Side-chain changes in a minibinder against a RelE/ParE family toxin

The target was a bacterial RelE/ParE family toxin from a type II toxin-antitoxin system.

Target sequence: MSWDYSISGRALKQLKKLDKQAAAQILGYLDERITGTEDPRQWGKQLKGELNNIWRYRSGNYRILCQLQDDVFIVLVLEAGHRKDIYK

Starting binder sequence: SNEDFEASKRRVQKLYLRAYLAIAKGDKKKAKKTIKKLEKLLKRYQGDSKENKEIRKDARKAIRELKEKLAQ

A model of the two together, with the target as the first chain:
């Protein structure tokens, strides 16, 4: 099944606070790696001890914290920003 | 279907963000083109269903915000 991503309200606010190059890089990563994938786990790392299927992706100095929703094939972006600001 | 509804909501969000970034970069031509795609999406969802009404609400809000930003 083909996956896609959705962006939470919190992550949307975070993206709008980033400079335009940073936001473009994060969205480009999601469009390139997540949209249309059959394996969203391929490039990510599951956060140890998280009960809600929480995964982290990295694009350079940026981190993208997500929940993988297997029932509907959606990667829900919970947070996105510079690695210094995303501590998980 | 519910999948079509959710996909349409994601499409509105992606078009919003694409136009948002185009405006931030000063690319007014790309921003206007992307806003037109949102307007076409709005015309696609004209029935009275709860789903169509929600998609139209989301698209109208996105278009209004983007046009306001573009005018600044």

All structures and effects on binding described here were computed, not measured.

1. E6→F/R10→G/Q13→P/Y20→I in the binder's first helix was expected to lower affinity sharply relative to the starting design, which remained the baseline. The binder shifted, losing the salt bridge from R10 to target D4 and the hydrogen bonds from Q13 and Y20 to the target backbone at I7 and K16, respectively. Glycine and proline may also have destabilized the helix, but no single change could be blamed.

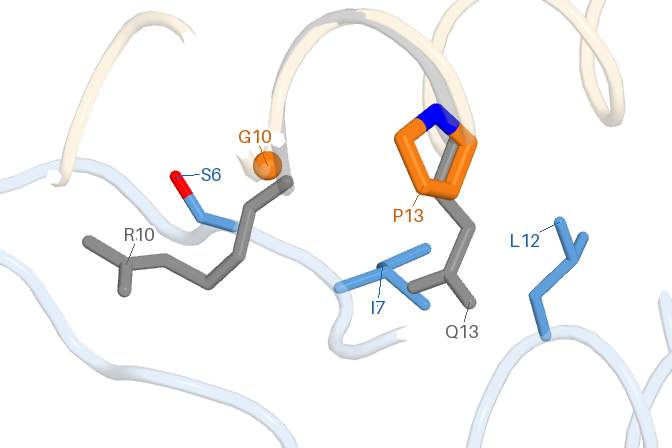
R10→G/Q13→P near target S6, I7 and L12, with the old binder laid onto the new pose (old side chains gray, new ones orange, target residues blue). These views use one predicted model apiece and draw its polar contacts as dashes; only those that persist from model to model count as bonds in the text.

2. The K25→F variant's engagement with the target likely intensified, and it became the baseline. The lysine, in the first helix, had rested against target K20, whereas phenylalanine reached both K20 and target A24. Binder E65 also gained a salt bridge to target K16. The ring probably offered more nonpolar surface while removing a positive charge beside a target lysine.

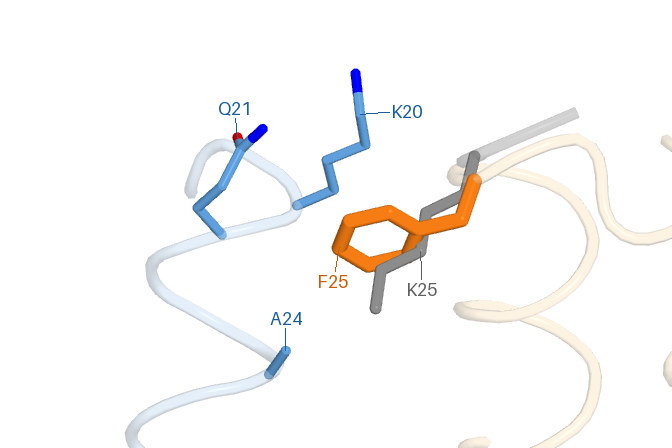
K25→F beside target K20, Q21 and A24.

3. With K14→A/L17→P/A24→L/F25→S in place, predicted binding was far weaker than for the baseline. In a shifted pose, binder position 14 lost its salt bridge to target D4, position 17 left target L12 and L27, and position 25 made no lasting contact. Wider packing by binder L24 did not compensate, perhaps partly because proline distorted the helix.

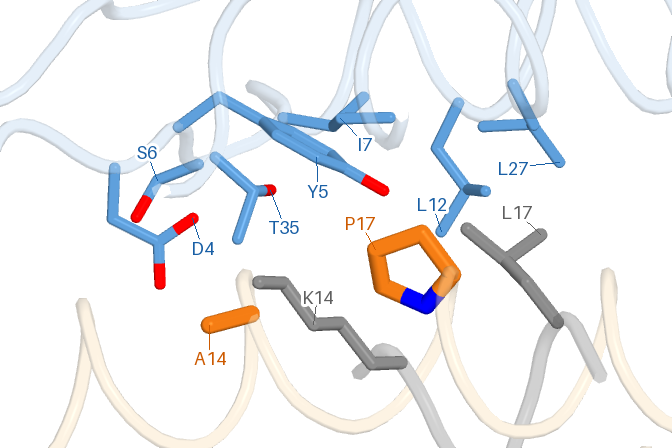
K14→A/L17→P with target residues including D4, Y5, I7, L12 and L27.

4. Q13→V/K14→E was expected to reduce affinity greatly. The variant could not be placed reliably on the target, so its contacts were unknown. Binder K14 had paired with target D4, and a glutamate there would plausibly turn attraction into repulsion, although that change was not tested alone.

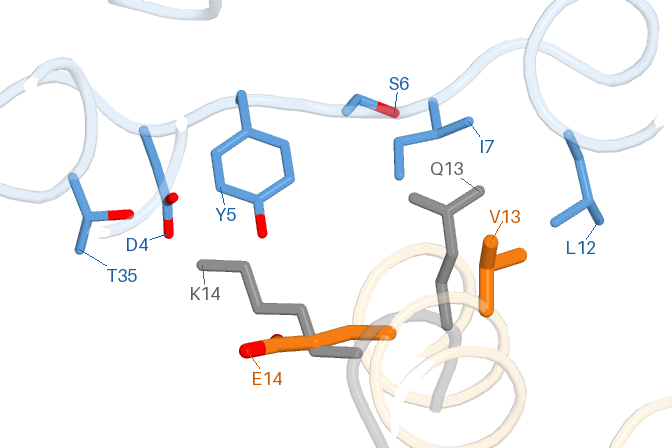
Q13→V/K14→E with target residues including D4, Y5 and I7.

5. The Q13→V/L41→I variant likely engaged the target more strongly, and both changes were carried forward. Valine kept glutamine's packing against target I7 but gave up the backbone hydrogen bond. Binder Y16 and L17 gained contacts with target L12 and L15, respectively, and binder R18 formed a salt bridge to target D31. Position 41, in the second helix, made no lasting target contact, though an indirect contribution remained possible.

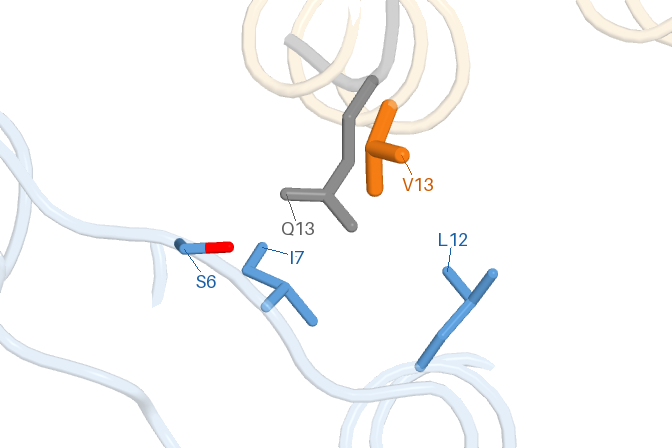
Q13→V beside target S6, I7 and L12.

6. With K14→R in place, modelled binding was much weaker than for the baseline. Arginine, like lysine, paired with target D4 and lay against target Y5, so the local contacts did not explain the drop. Elsewhere, binder L17 and R18 lost their recently gained contacts with target L15 and D31.

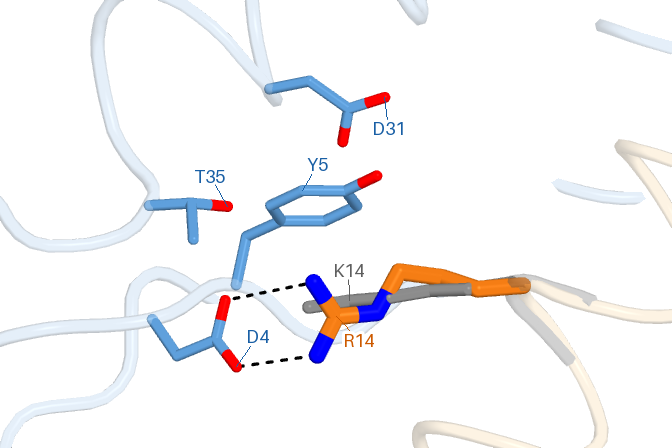
K14→R among target D4, Y5, D31 and T35.

7. A24→G in the binder was expected to leave affinity essentially intact, and the baseline kept alanine. Its methyl group had sat against target K20, which glycine only grazed. That small contact apparently contributed little.

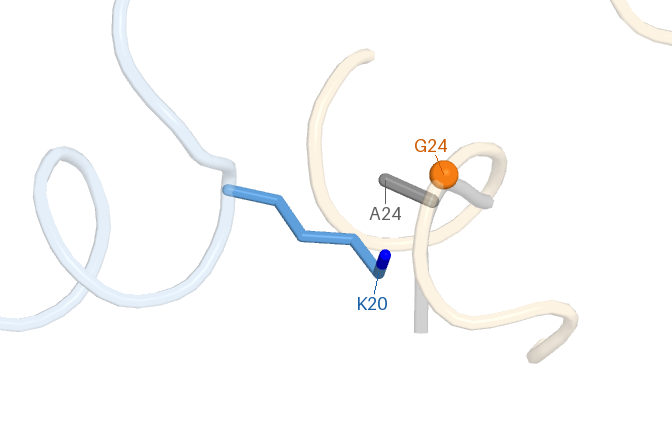
Binder A24→G beside target K20.

8. The K9→R/Y16→L variant's engagement likely faded markedly. Binder Y16 had touched target L12 and K16 and hydrogen-bonded to the latter, whereas leucine held on to neither. The salt bridge from binder R10 to target D4 also disappeared. Position 9 made no lasting contact with either side chain, making the missing tyrosine the likelier cause.

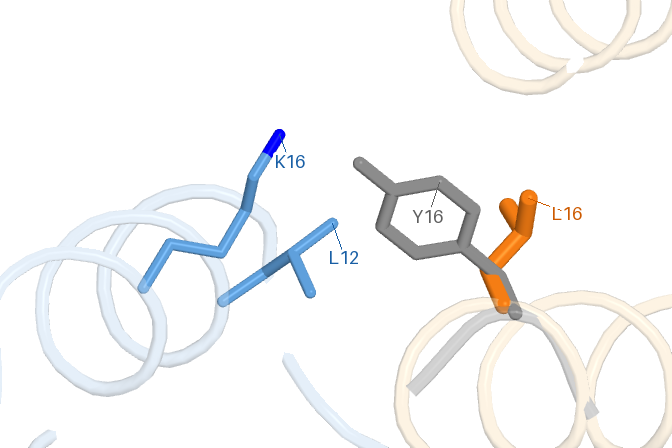
Y16→L beside target L12 and K16.

9. With E6→Y/S8→A/V13→Q/K14→R in place, predicted binding was stronger than for the baseline, and all four changes were adopted. The restored glutamine again hydrogen-bonded to the backbone of target I7. Arginine kept the salt bridge to target D4 and, unlike in variant 6, hydrogen-bonded to the backbone and side chain of target Y5. Its effect may therefore have depended on its neighbor. Binder Y6 and A8 made no lasting target contact, but the gain could not be assigned to any one change.

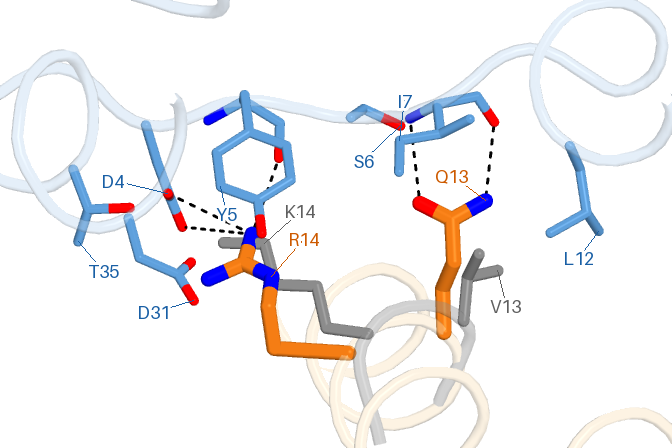
V13→Q/K14→R with target residues including D4, Y5 and I7.

10. Q13→I was expected to lower affinity steeply. Isoleucine still lay against target I7, but its side chain could not hydrogen-bond to the backbone. Binder R14 also lost its hydrogen bonds to target Y5, and binder R10 its salt bridge to target D4. Together with variants 5 and 6, this suggested that a β-branched residue at position 13 was compatible with K14 but sat poorly beside R14.

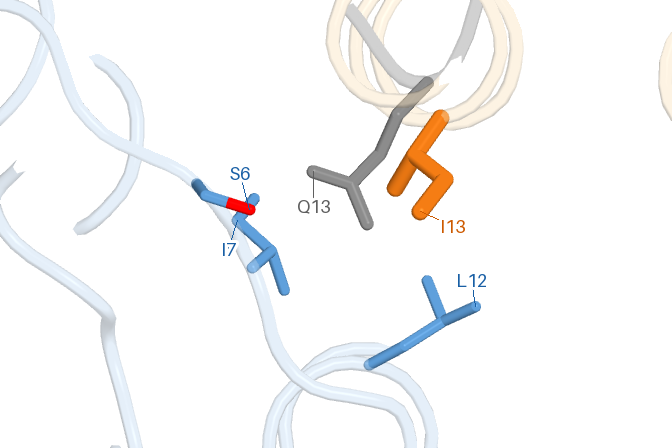
Q13→I beside target S6, I7 and L12.

11. The F25→K variant's hold on the target likely loosened. Phenylalanine had covered target K20, Q21 and A24, while lysine reached only K20, and binder L21 traded target L27 for K20. This reversal of variant 2 supported a preference for a broad, uncharged side chain against this target helix.

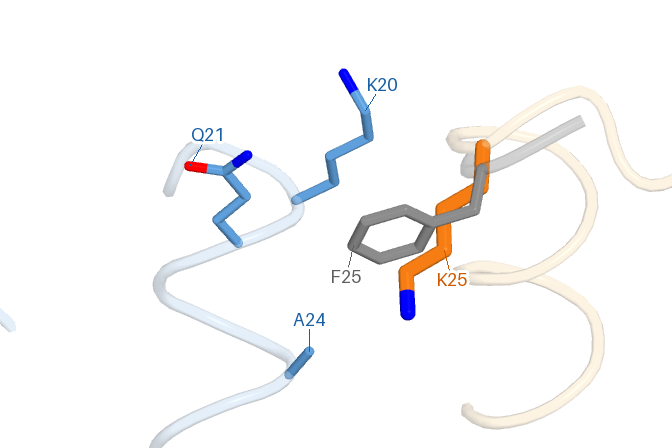
F25→K beside target K20, Q21 and A24.

12. With R10→G/Q13→M in place, computed binding was weaker than for the baseline. Glycine gave up the salt bridge to target D4 and the packing against target I74. Methionine lay against target L12 instead of bonding to the I7 backbone. New contacts from binder E3 and Y6 to target F73 and V72 apparently could not offset the lost polar interactions.

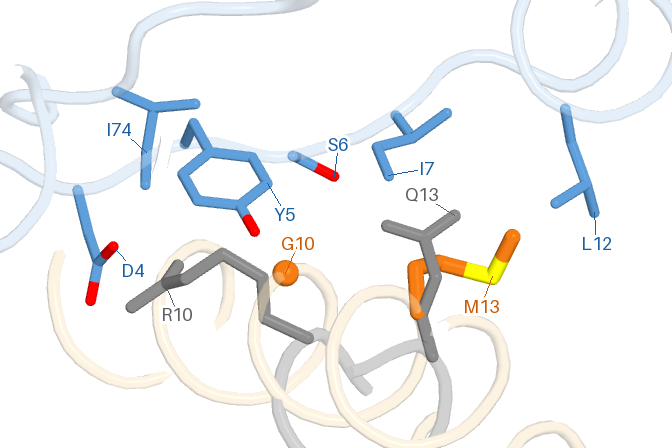
R10→G/Q13→M with target residues including D4, I7, L12 and I74.

13. Y16→I in the binder was expected to cut affinity severely, and no dependable bound arrangement emerged. Tyrosine had both lain against and hydrogen-bonded to target K16. As with leucine in variant 8, a shorter aliphatic side chain probably could not replace the ring's reach.

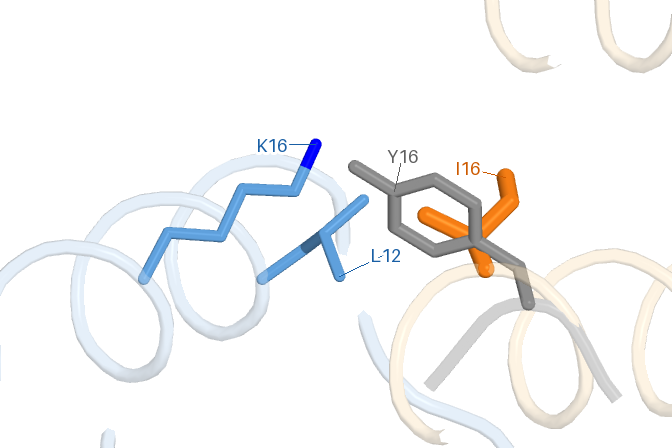
Y16→I beside target L12 and K16.

14. The R10→K/R14→L/L17→F/L21→V variant's engagement likely fell away sharply, and its position on the target was uncertain. Leucine could not supply R14's polar bonds to target D4 and Y5. Resizing binder L17 and L21 may also have spoiled their fit to the nonpolar patch of target L12, A23, A24 and L27. These effects could not be separated.

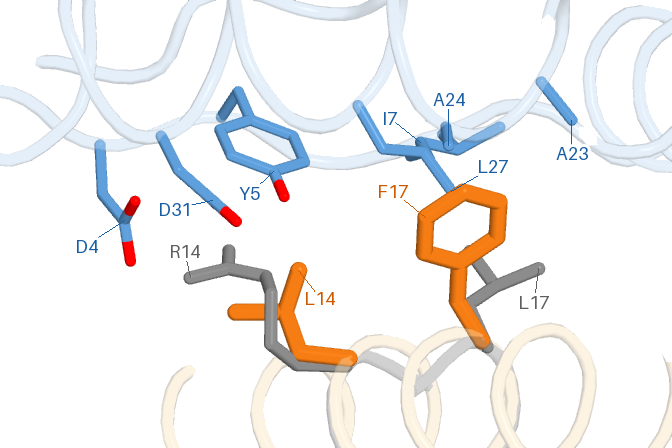
R14→L/L17→F with target residues including D4, Y5 and L27, the variant laid onto the earlier design's pose.

15. With R14→K/F25→K in place, predicted binding fell below that of the baseline. Binder K14 kept the salt bridge to target D4 but lacked the hydrogen bonds to target Y5, while position 25 lost target Q21 and A24. F25→K alone had caused a similar decline and may have accounted for this one.

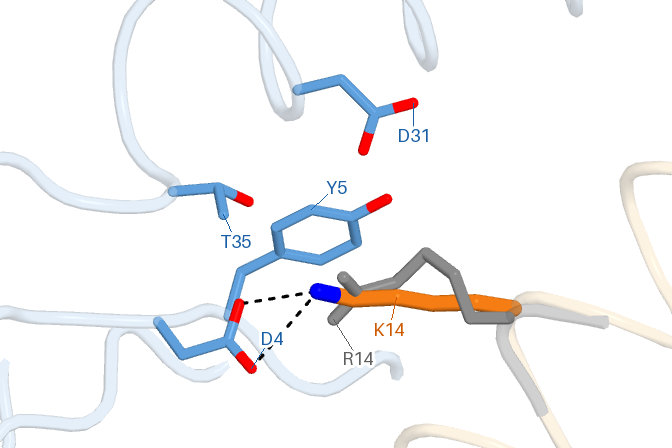
R14→K among target D4, Y5, D31 and T35.

16. Y20→L was expected to lower affinity greatly, leaving no trustworthy placement of the binder. Tyrosine had rested on target K16 and hydrogen-bonded to its backbone. Leucine has neither a ring nor a hydroxyl, and either loss could have mattered.

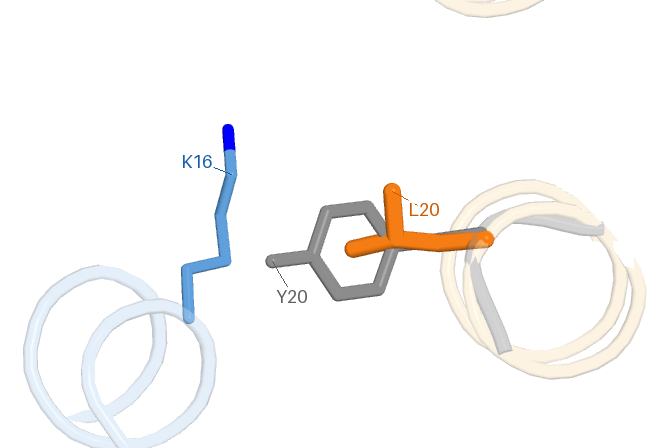
Y20→L beside target K16, the variant laid onto the earlier design's pose.

17. The R10→G/Q13→V/Y16→F/R18→D variant's engagement likely diminished. The first three changes removed, in order, the salt bridge to target D4 and the hydrogen bonds to target I7 and K16. Binder position 18 had no stable contact before or after. Phenylalanine still packed against target K16 and reached target L12, hinting that a ring preserved contacts that leucine had not.

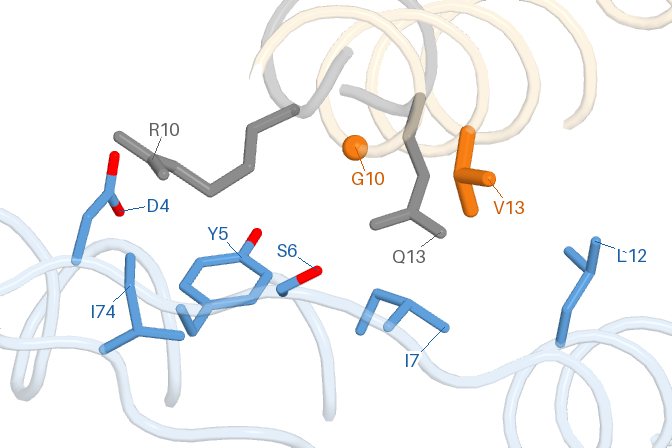
R10→G/Q13→V with target residues including D4, S6, I7 and L12.

18. With R14→K/A24→G in place, modelled binding was about the same as for the baseline, which was retained. Lysine kept the salt bridge to target D4 and the packing against target Y5, while glycine only brushed target K20. Since A24→G alone had been neutral, arginine's extra hydrogen bonds to Y5 appeared dispensable.

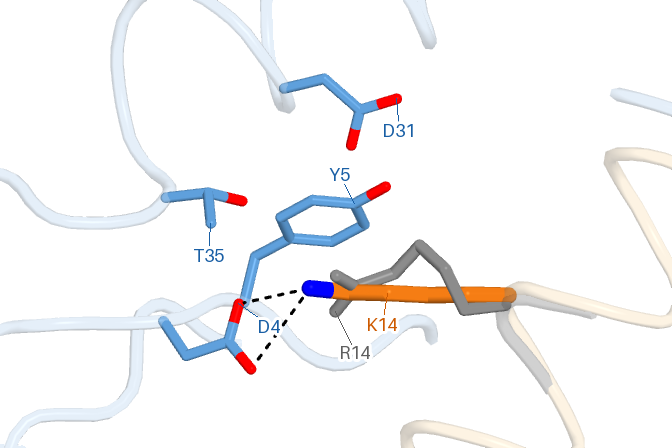
R14→K near target D4, Y5, D31 and T35.

19. R10→V/Y20→I/F25→L/E65→G was expected to weaken affinity drastically, and the variant's contacts could not be established. The replaced side chains had spanned the site: R10 paired with target D4, F25 covered target K20, Q21 and A24, and both Y20 and the third helix's E65 held target K16. Several losses probably combined.

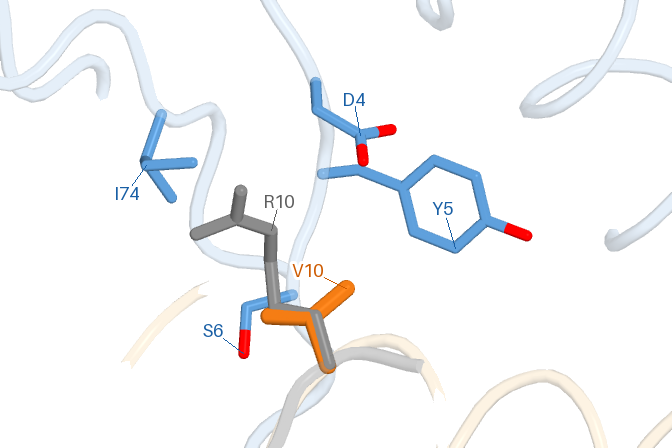
R10→V near target D4, Y5, S6 and I74, the variant laid onto the earlier design's pose.

The best design overall was variant 9, which differed from the start by E6→Y/S8→A/K14→R/K25→F/L41→I. It was predicted to bind far more strongly than the starting design, with a confidently modelled interface.

Final binder sequence: SNEDFYAAKRRVQRLYLRAYLAIAFGDKKKAKKTIKKLEKILKRYQGDSKENKEIRKDARKAIRELKEKLAQ

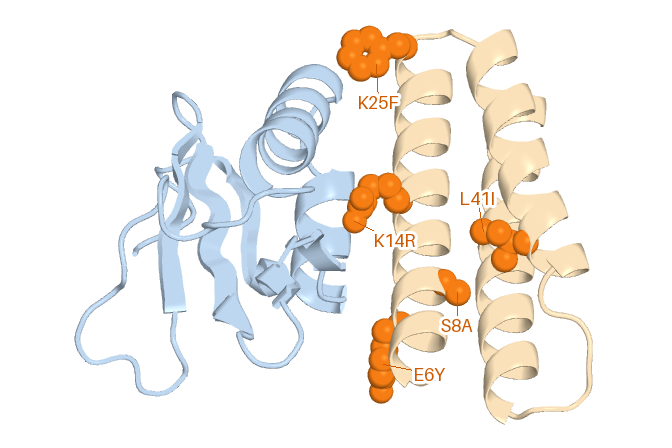
The final complex, with the target pale blue, the binder pale orange and side chains that differ from the start as orange spheres.

The predictions favored a binder whose first helix met the target's strands with polar side chains and its helices with aromatic and nonpolar ones. At the strands, binder R10 and either arginine or lysine at 14 paired with target D4, while binder Q13 bonded to the backbone of target I7. Binder Y16 and Y20, joined by E65, held target K16. Binder L17 and L21 covered the nonpolar patch around target L27, and phenylalanine at 25 outperformed lysine against target K20, Q21 and A24. Binder position 24 accepted alanine or glycine.

Single changes argued against isoleucine at 16, leucine at 20, lysine at 25 and a β-branched residue at 13 beside R14. Combined changes argued, less directly, against proline in the first helix, removing the positive charge at 10 or 14, and replacing the leucines at 17 and 21.